Scientist: The target is a histidine phosphatase family protein from Fibrobacter: MFIPASTFFNSLASDERVFLLVRHGERRHITPEDPDFGAHVGLTERGREQALSLGKCIPAEGDMSFFSSPVGRCMETALNIGLGRGIQNPSIQKMDCLAEYFVQDYDEYTKVLRAGFYEGICEWLKNEAAGKPRGDKEAFAPLAARSEEMLAMMLEKGNSRFNIFATHDAWVVPCLTHFCKMQFSPKRWMNYLTGMAVVTDAQKNVKRIVPVTGLDTGWLSF

The starting minibinder is: MTKEELLEKMREIFAEIHNMTPEEKKEFAKENKERLEEIFDGFKKHPDKDKTLRILFFRFMFLLHR

Backbone model:
């Protein structure tokens, strides 16, 4: 069950720090007039408003740092969370790894995409949960080890009280599966502005990891 | 094939599919298997898969298969 962002941020002790891994907001339809297959395409008006609203939930006390996949909708999501919190000109550090975090073998990953991306992610996560032995070549990194590397990276990079990491559903879902024991399917998926919040003490010792949504629901049903 | 030729072929496909439903895209892929295999093989065998080409290829793949 996802915790509403307003409830989550209101629950924080004054000495607690947050590292939020969050899915980008809604983007507009991409057309052939968009260069780069929409890599630079940003948010819809609704997506910008939702990112702003998430930012408004963040307490005014404490600094912020912003990290993002280089894809335009992720960049704009981080920007608007910062604007919503009242930061006039948020500085966003691009992190290439956030575009493809769990990919291990690109040839195998291509096969997953061709066969059905969401179905492939869900099958991978099901096999991980079942303890199924890994093959010689795998599209995705081992779930547990790579999820722990994501956590370590966020803790290393984030030096503010509130640290925002904007990314894609495909890389948030595995982390929620690993840390929060959540289950996803192609018909019951994760919504925009939804993700994983890591809460630490002032010295970055992890206290809890919780699923959080900036929307009315963190679930998308099909 | 060159990077530019590969990108051109990907853009041609995208122009044909950008308004299709996921079901229509699946049918398109069956009907255009040879064109798509040329693109996939071109990327796989490309001697210089810099970060930019990789990002564009996987952006294309996502748009084709969603």
């Amino acid at each position: 069950m996802f915790i509403p962002a307003s409830t989550f941020f209101n629950s924080l002790a004054s000495d607690e720090r947050v590292f939020l891994l969050v899915r980008h907001g809604e983007r507009r339809h991409i057309t052939p007039e968009d260069p780069d297959f929409g890599a630079h395409v940003g948010l819809t008006e609704r997506g910008r408003e939702q990112a702003l609203s998430l930012g408004k939930c963040i307490p005014a006390e404490g600094d912020m740092s912003f990290f993002s996949s280089p894809v335009g909708r992720c960049m704009e999501t981080a920007l608007n969370i910062g604007l919503g919190r009242g930061i006039q000109n948020p500085s966003i550090q691009k992190m290439d790894c956030l575009a493809e975090y769990f990919v291990q073998d690109y040839d195998e990953y291509t096969k997953v995409l061709r066969a059905g991306f969401y179905e492939g992610i869900c099958e991978w996560l099901k096999n991980e949960a079942a303890g199924k032995p890994r093959g010689d070549k795998e599209a995705f990194a081992p779930l547990a080890a790579r999820s722990e590397e994501m956590l370590a990276m966020m803790l290393e990079k984030g030096n503010s009280r509130f640290n925002i990491f904007a990314t894609h559903d495909a890389w948030v879902v595995p982390c929620l599966t690993h840390f929060c024991k959540m289950q996803f399917s192609p018909k019951r998926w994760m919504n925009y502005l939804t993700g994983m919040a890591v809460v630490t003490d002032a010295q970055k010792n992890v206290k809890r990891i919780v699923p959080v949504t900036g929307l009315d629901t963190g679930w998308l049903s099909f | 094939m060159t990077k530019e030729e590969l990108l051109e072929k990907m853009r041609e496909i995208f122009a044909e599919i950008h308004n299709m439903t996921p079901e229509e895209k699946k049918e398109f892929a069956k009907e255009n298997k040879e064109r798509l295999e040329e693109i996939f093989d071109g990327f796989k065998k490309h001697p210089d898969k810099d970060k930019t080409l990789r990002i564009l290829f996987f952006r294309f793949m996502f748009l084709l298969h969603r």

Where do they meet?

Colleague: The binder's first helix lies against a target loop carrying His29, Pro32 and Phe37, and its second reaches target Asp107 and Arg114. The third spans the site, from that loop to target Tyr106, Leu113 and Phe117. All structures and effects on binding here come from computation, not experiment.

Scientist: What happens with Leu56→Val and Met61→Glu in the binder's third helix?

Colleague: Computed binding goes down, so the parent sequence stays. Val56 still touches target Asp36 and Phe37. Glu61 forms a salt bridge with target Arg114 but gives up methionine's contact with Leu113, and the charge pair may not repay that lost hydrophobic packing.

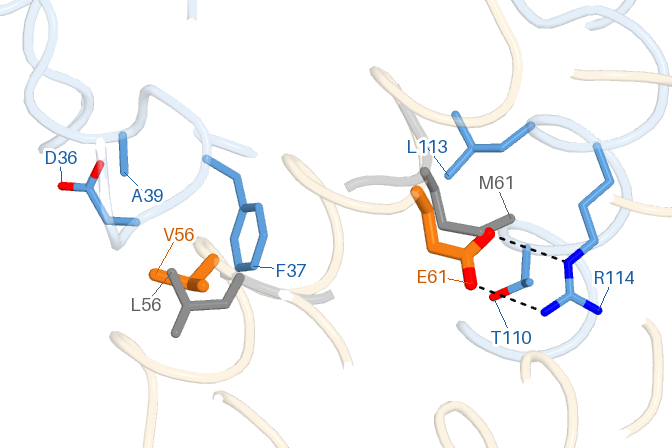
Met61→Glu and Leu56→Val, with old side chains gray, new ones orange, and target residues including Phe37, Leu113 and Arg114 blue. Only one of the repeated predictions is pictured each time, with dashes for its possible hydrogen bonds; the text goes by what most predictions agree on, which may be fewer bonds.

Scientist: And Glu37→Asp with Phe62→Leu?

Colleague: Predicted binding is far stronger, and this mutant becomes the parent sequence. Asp37, in the second helix, keeps the salt bridge to target Arg114 with a shorter side chain. Leu62, in the third, touches target Leu113 as well as Phe117, whereas phenylalanine met only Phe117. Leucine may fit better, but either edit could be responsible.

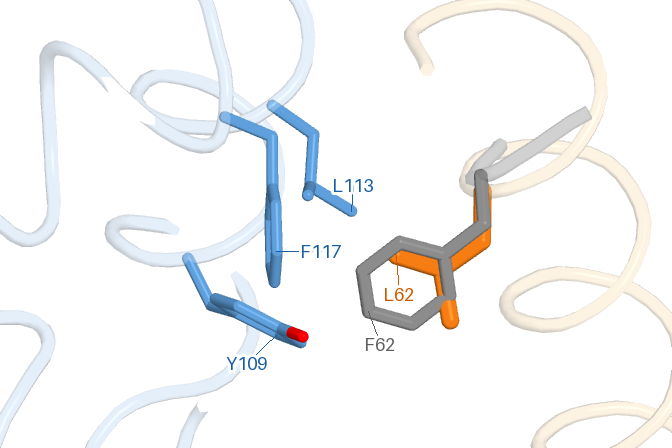
Phe62→Leu beside target Tyr109, Leu113 and Phe117.

Scientist: What about Arg59→Leu and Arg66→Ser?

Colleague: Computed binding is about the same, and neither edit is kept. In the third helix, Leu59 retains the contact with target Ala39 and adds Val71. At the binder's end, Ser66 loses arginine's salt bridge to target Asp169 and hydrogen bond to Tyr118. Those bonds may be worth little, or the edits may offset each other.

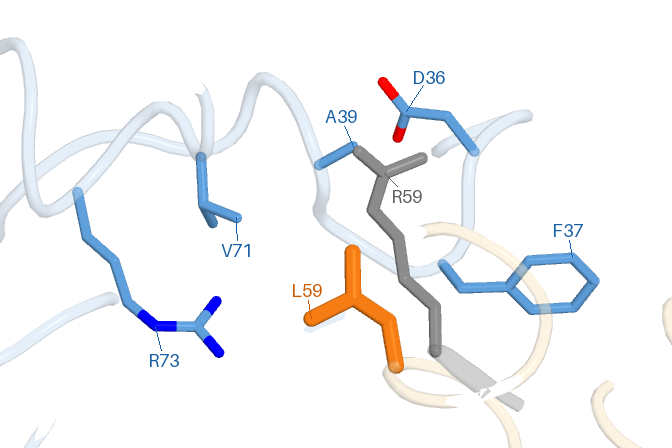
Arg59→Leu near target Ala39, Val71 and Arg73.

Scientist: How do His18→Tyr and Leu56→Tyr fare?

Colleague: They are predicted to diminish binding and are dropped. Tyr18, in the first helix, keeps histidine's contacts with target His29 and Pro32 and adds Thr31, while Tyr56 has the same partners as leucine. Elsewhere, binder Lys51 loses its salt bridge to target Asp96, so the larger rings may shift how the binder sits.

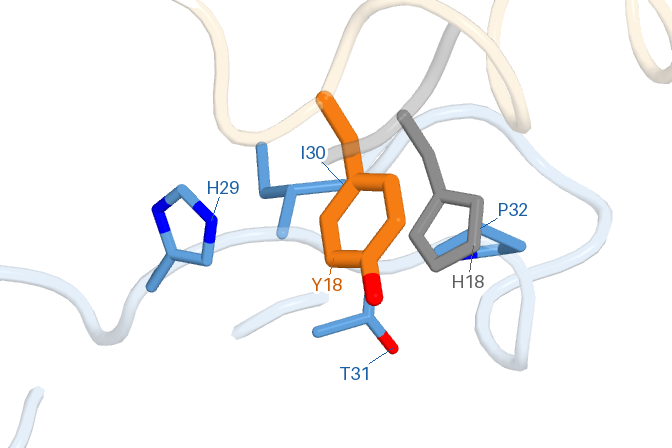
His18→Tyr alongside target His29, Thr31 and Pro32.

Scientist: Suppose Ala15→Ile accompanies Arg66→Ser.

Colleague: Predicted binding is essentially unchanged, so the parent sequence stands. In the first helix, Ile15 rests on target Pro32 just as alanine does. Ser66 again gives up the bonds to target Tyr118 and Asp169, which strengthens the inference that the terminal arginine contributes little.

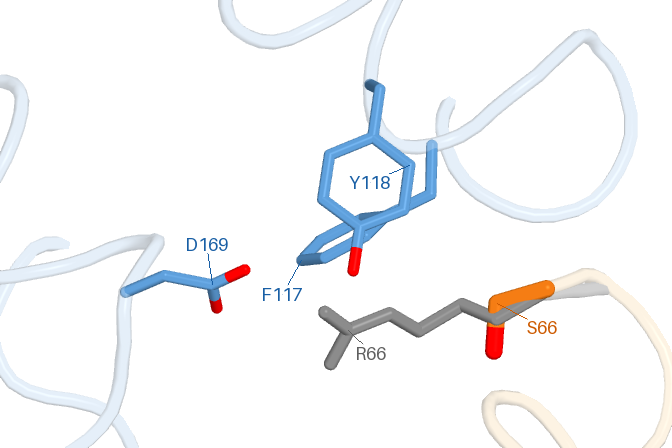
Arg66→Ser with target Phe117, Tyr118 and Asp169.

Scientist: What do Leu62→Lys and Arg66→Pro do?

Colleague: This mutant is far less likely to bind, by the model, and is set aside. It cannot be placed reliably on the target, so there are no new contacts to interpret. Lysine puts a positive charge where leucine meets target Leu113 and Phe117, which may be unfavorable, though proline could also disturb the helix end.

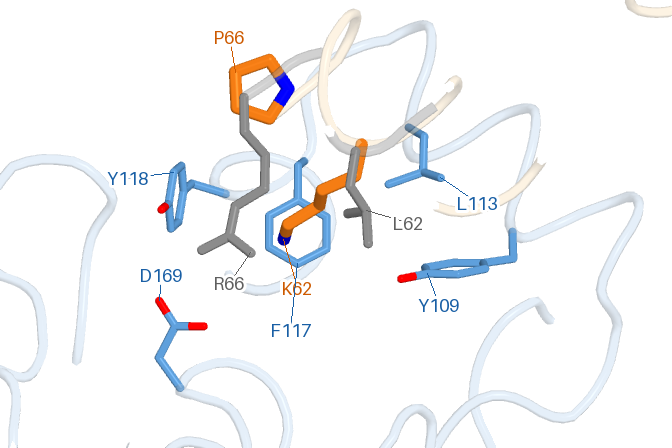
Arg66→Pro and Leu62→Lys laid onto the parent's pose, near target Leu113, Phe117, Tyr118 and Asp169.

Scientist: And His18→Tyr paired with Arg54→Phe?

Colleague: Predicted binding is weaker, so neither carries forward. Tyr18 again adds a contact with target Thr31. In the third helix, Phe54 still leans on target Tyr106 but cannot replace arginine's hydrogen bond to it or the salt bridge to target Glu100. That polar loss is a plausible cause, although Tyr18 may share the blame.

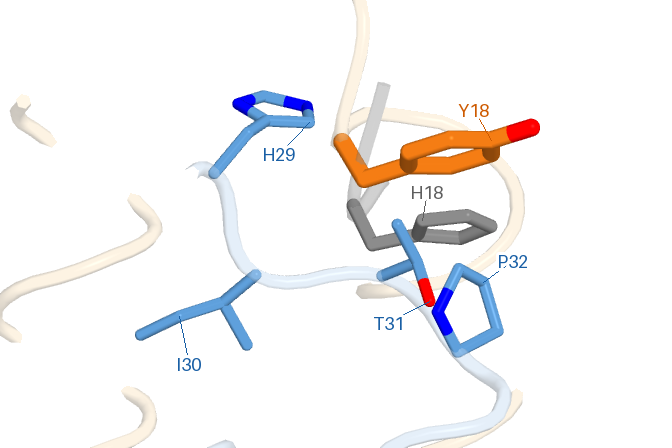
His18→Tyr against target His29, Ile30, Thr31 and Pro32.

Scientist: What about Arg59→Leu with Leu62→Glu?

Colleague: The pair is predicted to boost binding and gives the new parent sequence. Glu62 loses leucine's contact with target Leu113 but stays against Phe117 and forms a salt bridge with target Arg73. Leu59 keeps touching target Ala39 while removing a positive charge from that neighborhood. Since Leu59 earlier appears in a neutral pair, the new bridge is a likely contributor, but the edits may cooperate.

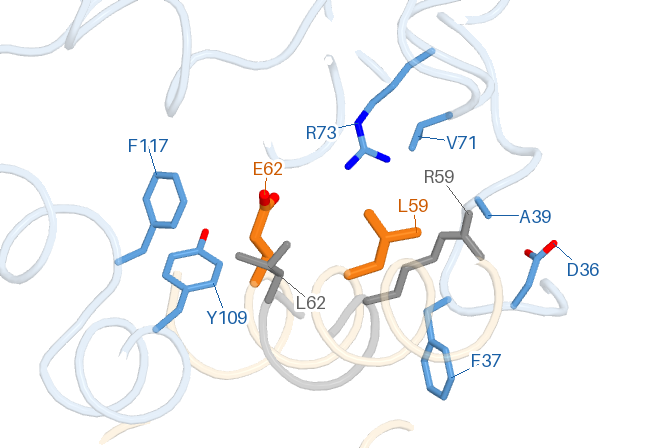
Arg59→Leu and Leu62→Glu among target Ala39, Arg73 and Phe117.

Scientist: How does it respond to Phe58→Met and Met61→Arg?

Colleague: Computed binding goes down, and both edits are discarded. Binder Phe58, midway along the third helix, nestles among target Tyr106, Tyr109 and Leu113. Met58 turns toward target Ala99 and Glu100 instead, leaving that patch to Arg61. A charged side chain probably suits this largely hydrophobic surface less well than an aromatic ring.

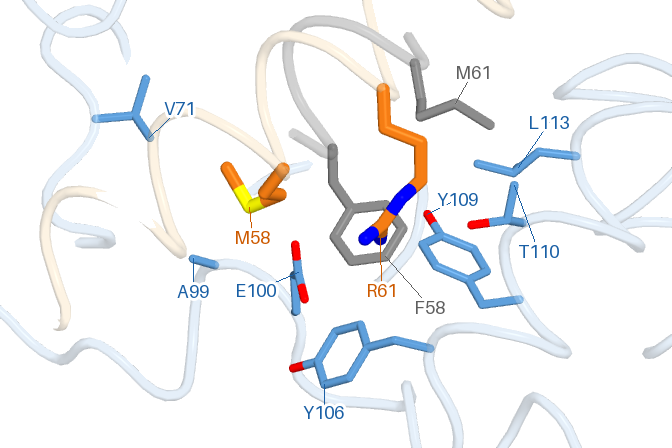
Met61→Arg and Phe58→Met with target Glu100, Tyr106, Tyr109 and Leu113.

Scientist: And Lys44→Arg with Leu56→Phe?

Colleague: The mutant is less likely to bind, by the model, so the parent sequence holds. Both residues keep their partners, with Arg44 in the second helix adding target Thr110, and Phe56 adding target Ala39. However, binder Phe58 leaves target Tyr106 and Tyr109, suggesting that the extra bulk displaces more useful packing.

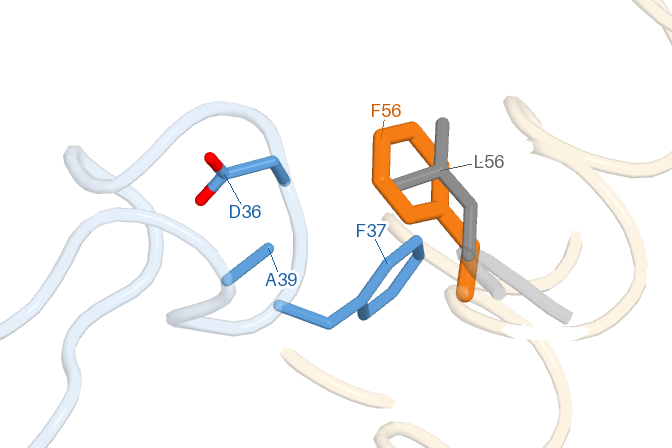
Leu56→Phe next to target Asp36, Phe37 and Ala39.

Scientist: What follows from Asp37→Glu and Phe43→Ile?

Colleague: Predicted binding is weaker, and these second-helix edits are not kept. Glu37 still pairs with target Arg114 but also comes near the negative charge of target Asp107. Ile43 only grazes target Tyr106, where phenylalanine sits against the ring. Repulsion and lost packing could both matter.

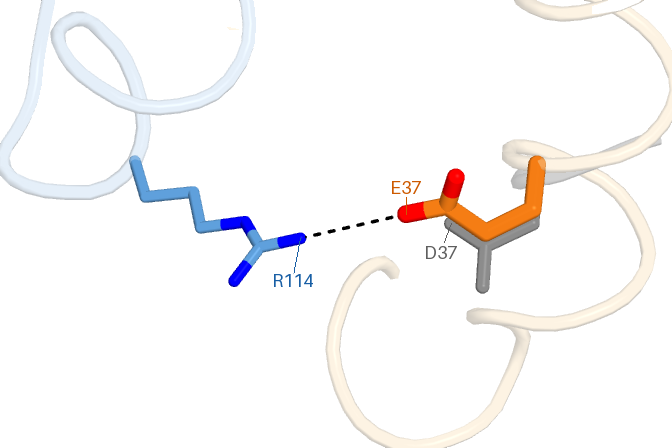
Asp37→Glu beside target Arg114, with the old binder laid onto the new pose.

Scientist: What about Ala15→Val and Leu59→Val?

Colleague: Computed binding goes down, leaving the parent sequence in place. Val15 maintains the contact with target Pro32, and Val59 touches target Phe37 and Val71 in addition to Ala39. The contacts do not explain the decline, though valine generally favors helices less than alanine or leucine does.

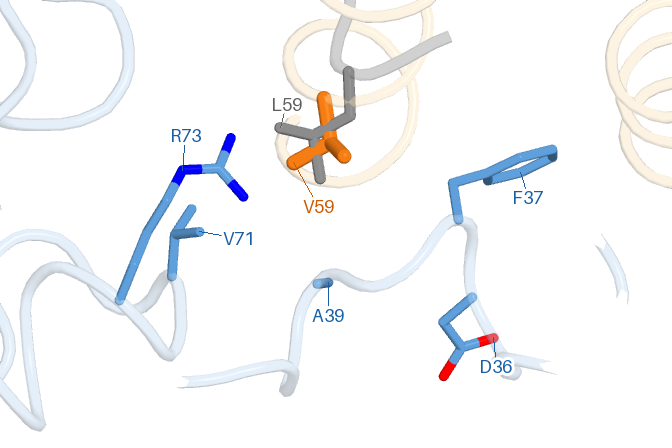
Leu59→Val among target Phe37, Ala39 and Val71.

Scientist: And Phe43→Gln with Lys44→His?

Colleague: They are predicted to diminish binding, so both are dropped. His44 stays against target Asp107 and adds a hydrogen bond, but Gln43 makes no lasting contact. Target Tyr106 loses both the phenylalanine and its hydrogen bond with binder Arg54, again suggesting that contacts around this tyrosine matter.

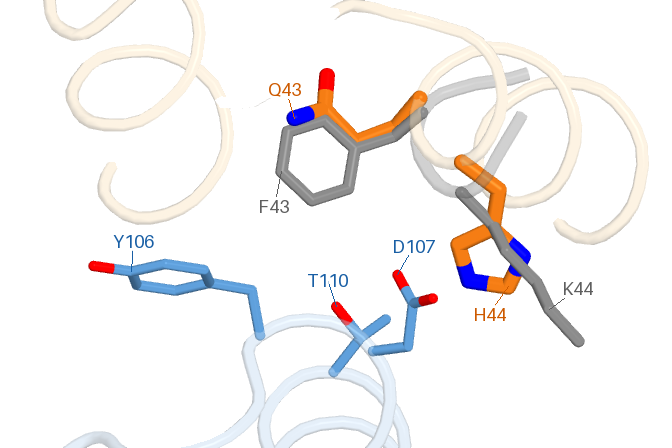
Lys44→His and Phe43→Gln near target Tyr106, Asp107 and Thr110.

Scientist: How about Leu7→Ile and Glu62→Pro?

Colleague: Predicted binding is far weaker, and the mutant is rejected. Position 7, in the first helix, hardly reaches target Phe37 with either side chain. Pro62 loses the bridge to target Arg73 and the contact with Phe117, and the binder's hydrogen bonds to target His29 also vanish. Proline lacks a backbone amide hydrogen, so it may distort the third helix and unsettle the wider interface.

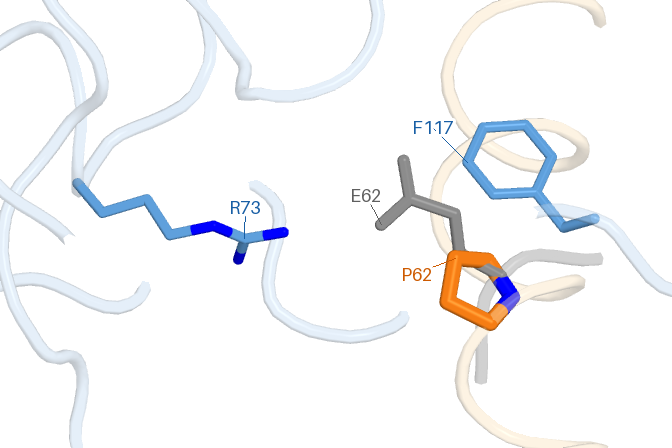
Glu62→Pro with target Arg73 and Phe117.

Scientist: What do His18→Trp and Leu63→Tyr give?

Colleague: Computed binding holds about level, and the parent sequence is retained. Trp18 loses the backbone hydrogen bond to target His29 but spreads across His29, Thr31 and Pro32. In the third helix, Tyr63 keeps leucine's contact with target Ile30 and loses Phe37. The gains and losses may balance.

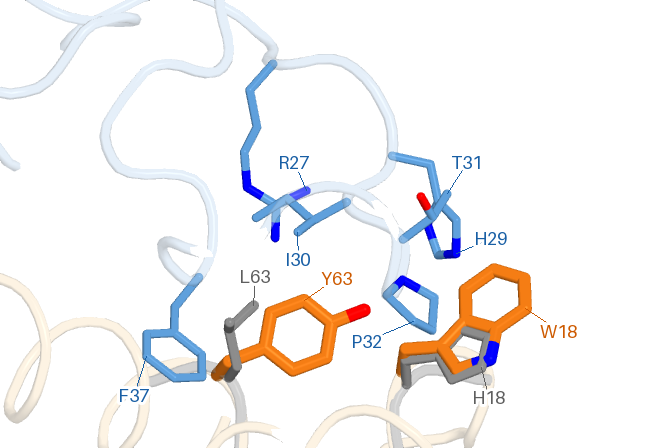
His18→Trp and Leu63→Tyr by target His29, Ile30, Pro32 and Phe37.

Scientist: Which design ranks highest overall?

Colleague: The one carrying Glu37→Asp, Arg59→Leu and Phe62→Glu relative to the start, with far stronger predicted binding and a confidently modelled interface: MTKEELLEKMREIFAEIHNMTPEEKKEFAKENKERLDEIFDGFKKHPDKDKTLRILFFLFMELLHR

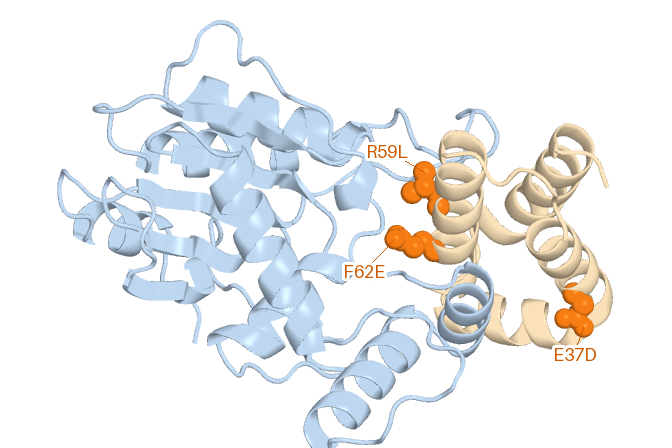
The whole final complex, with the target pale blue, the binder pale orange and side chains that differ from the start as orange spheres.

Scientist: So what does this target want from a binder?

Colleague: The predictions favor hydrophobic packing bordered by matched charges, although paired edits make each position's role an inference. Binder Phe43, Phe58 and Met61 cover the target surface around Tyr106 and Leu113, which seems to suit aromatic rings at the first two positions and an uncharged side chain at the third. Binder Phe14, Leu56 and Phe60 surround target Phe37, with leucine favored at both 56 and nearby 59.

For charges, the favored binder sets Asp37 against target Arg114, Glu62 against target Arg73, and Arg54 against target Glu100. Binder positions 15, 18, 63 and 66 tolerate some substitutions. The predictions argue against proline or lysine at 62, charge at 61, valine or aromatic rings at 56, and possibly tyrosine at 18 and valine at 59. Added contacts alone do not ensure stronger predicted binding, especially when packing around target Tyr106 is lost.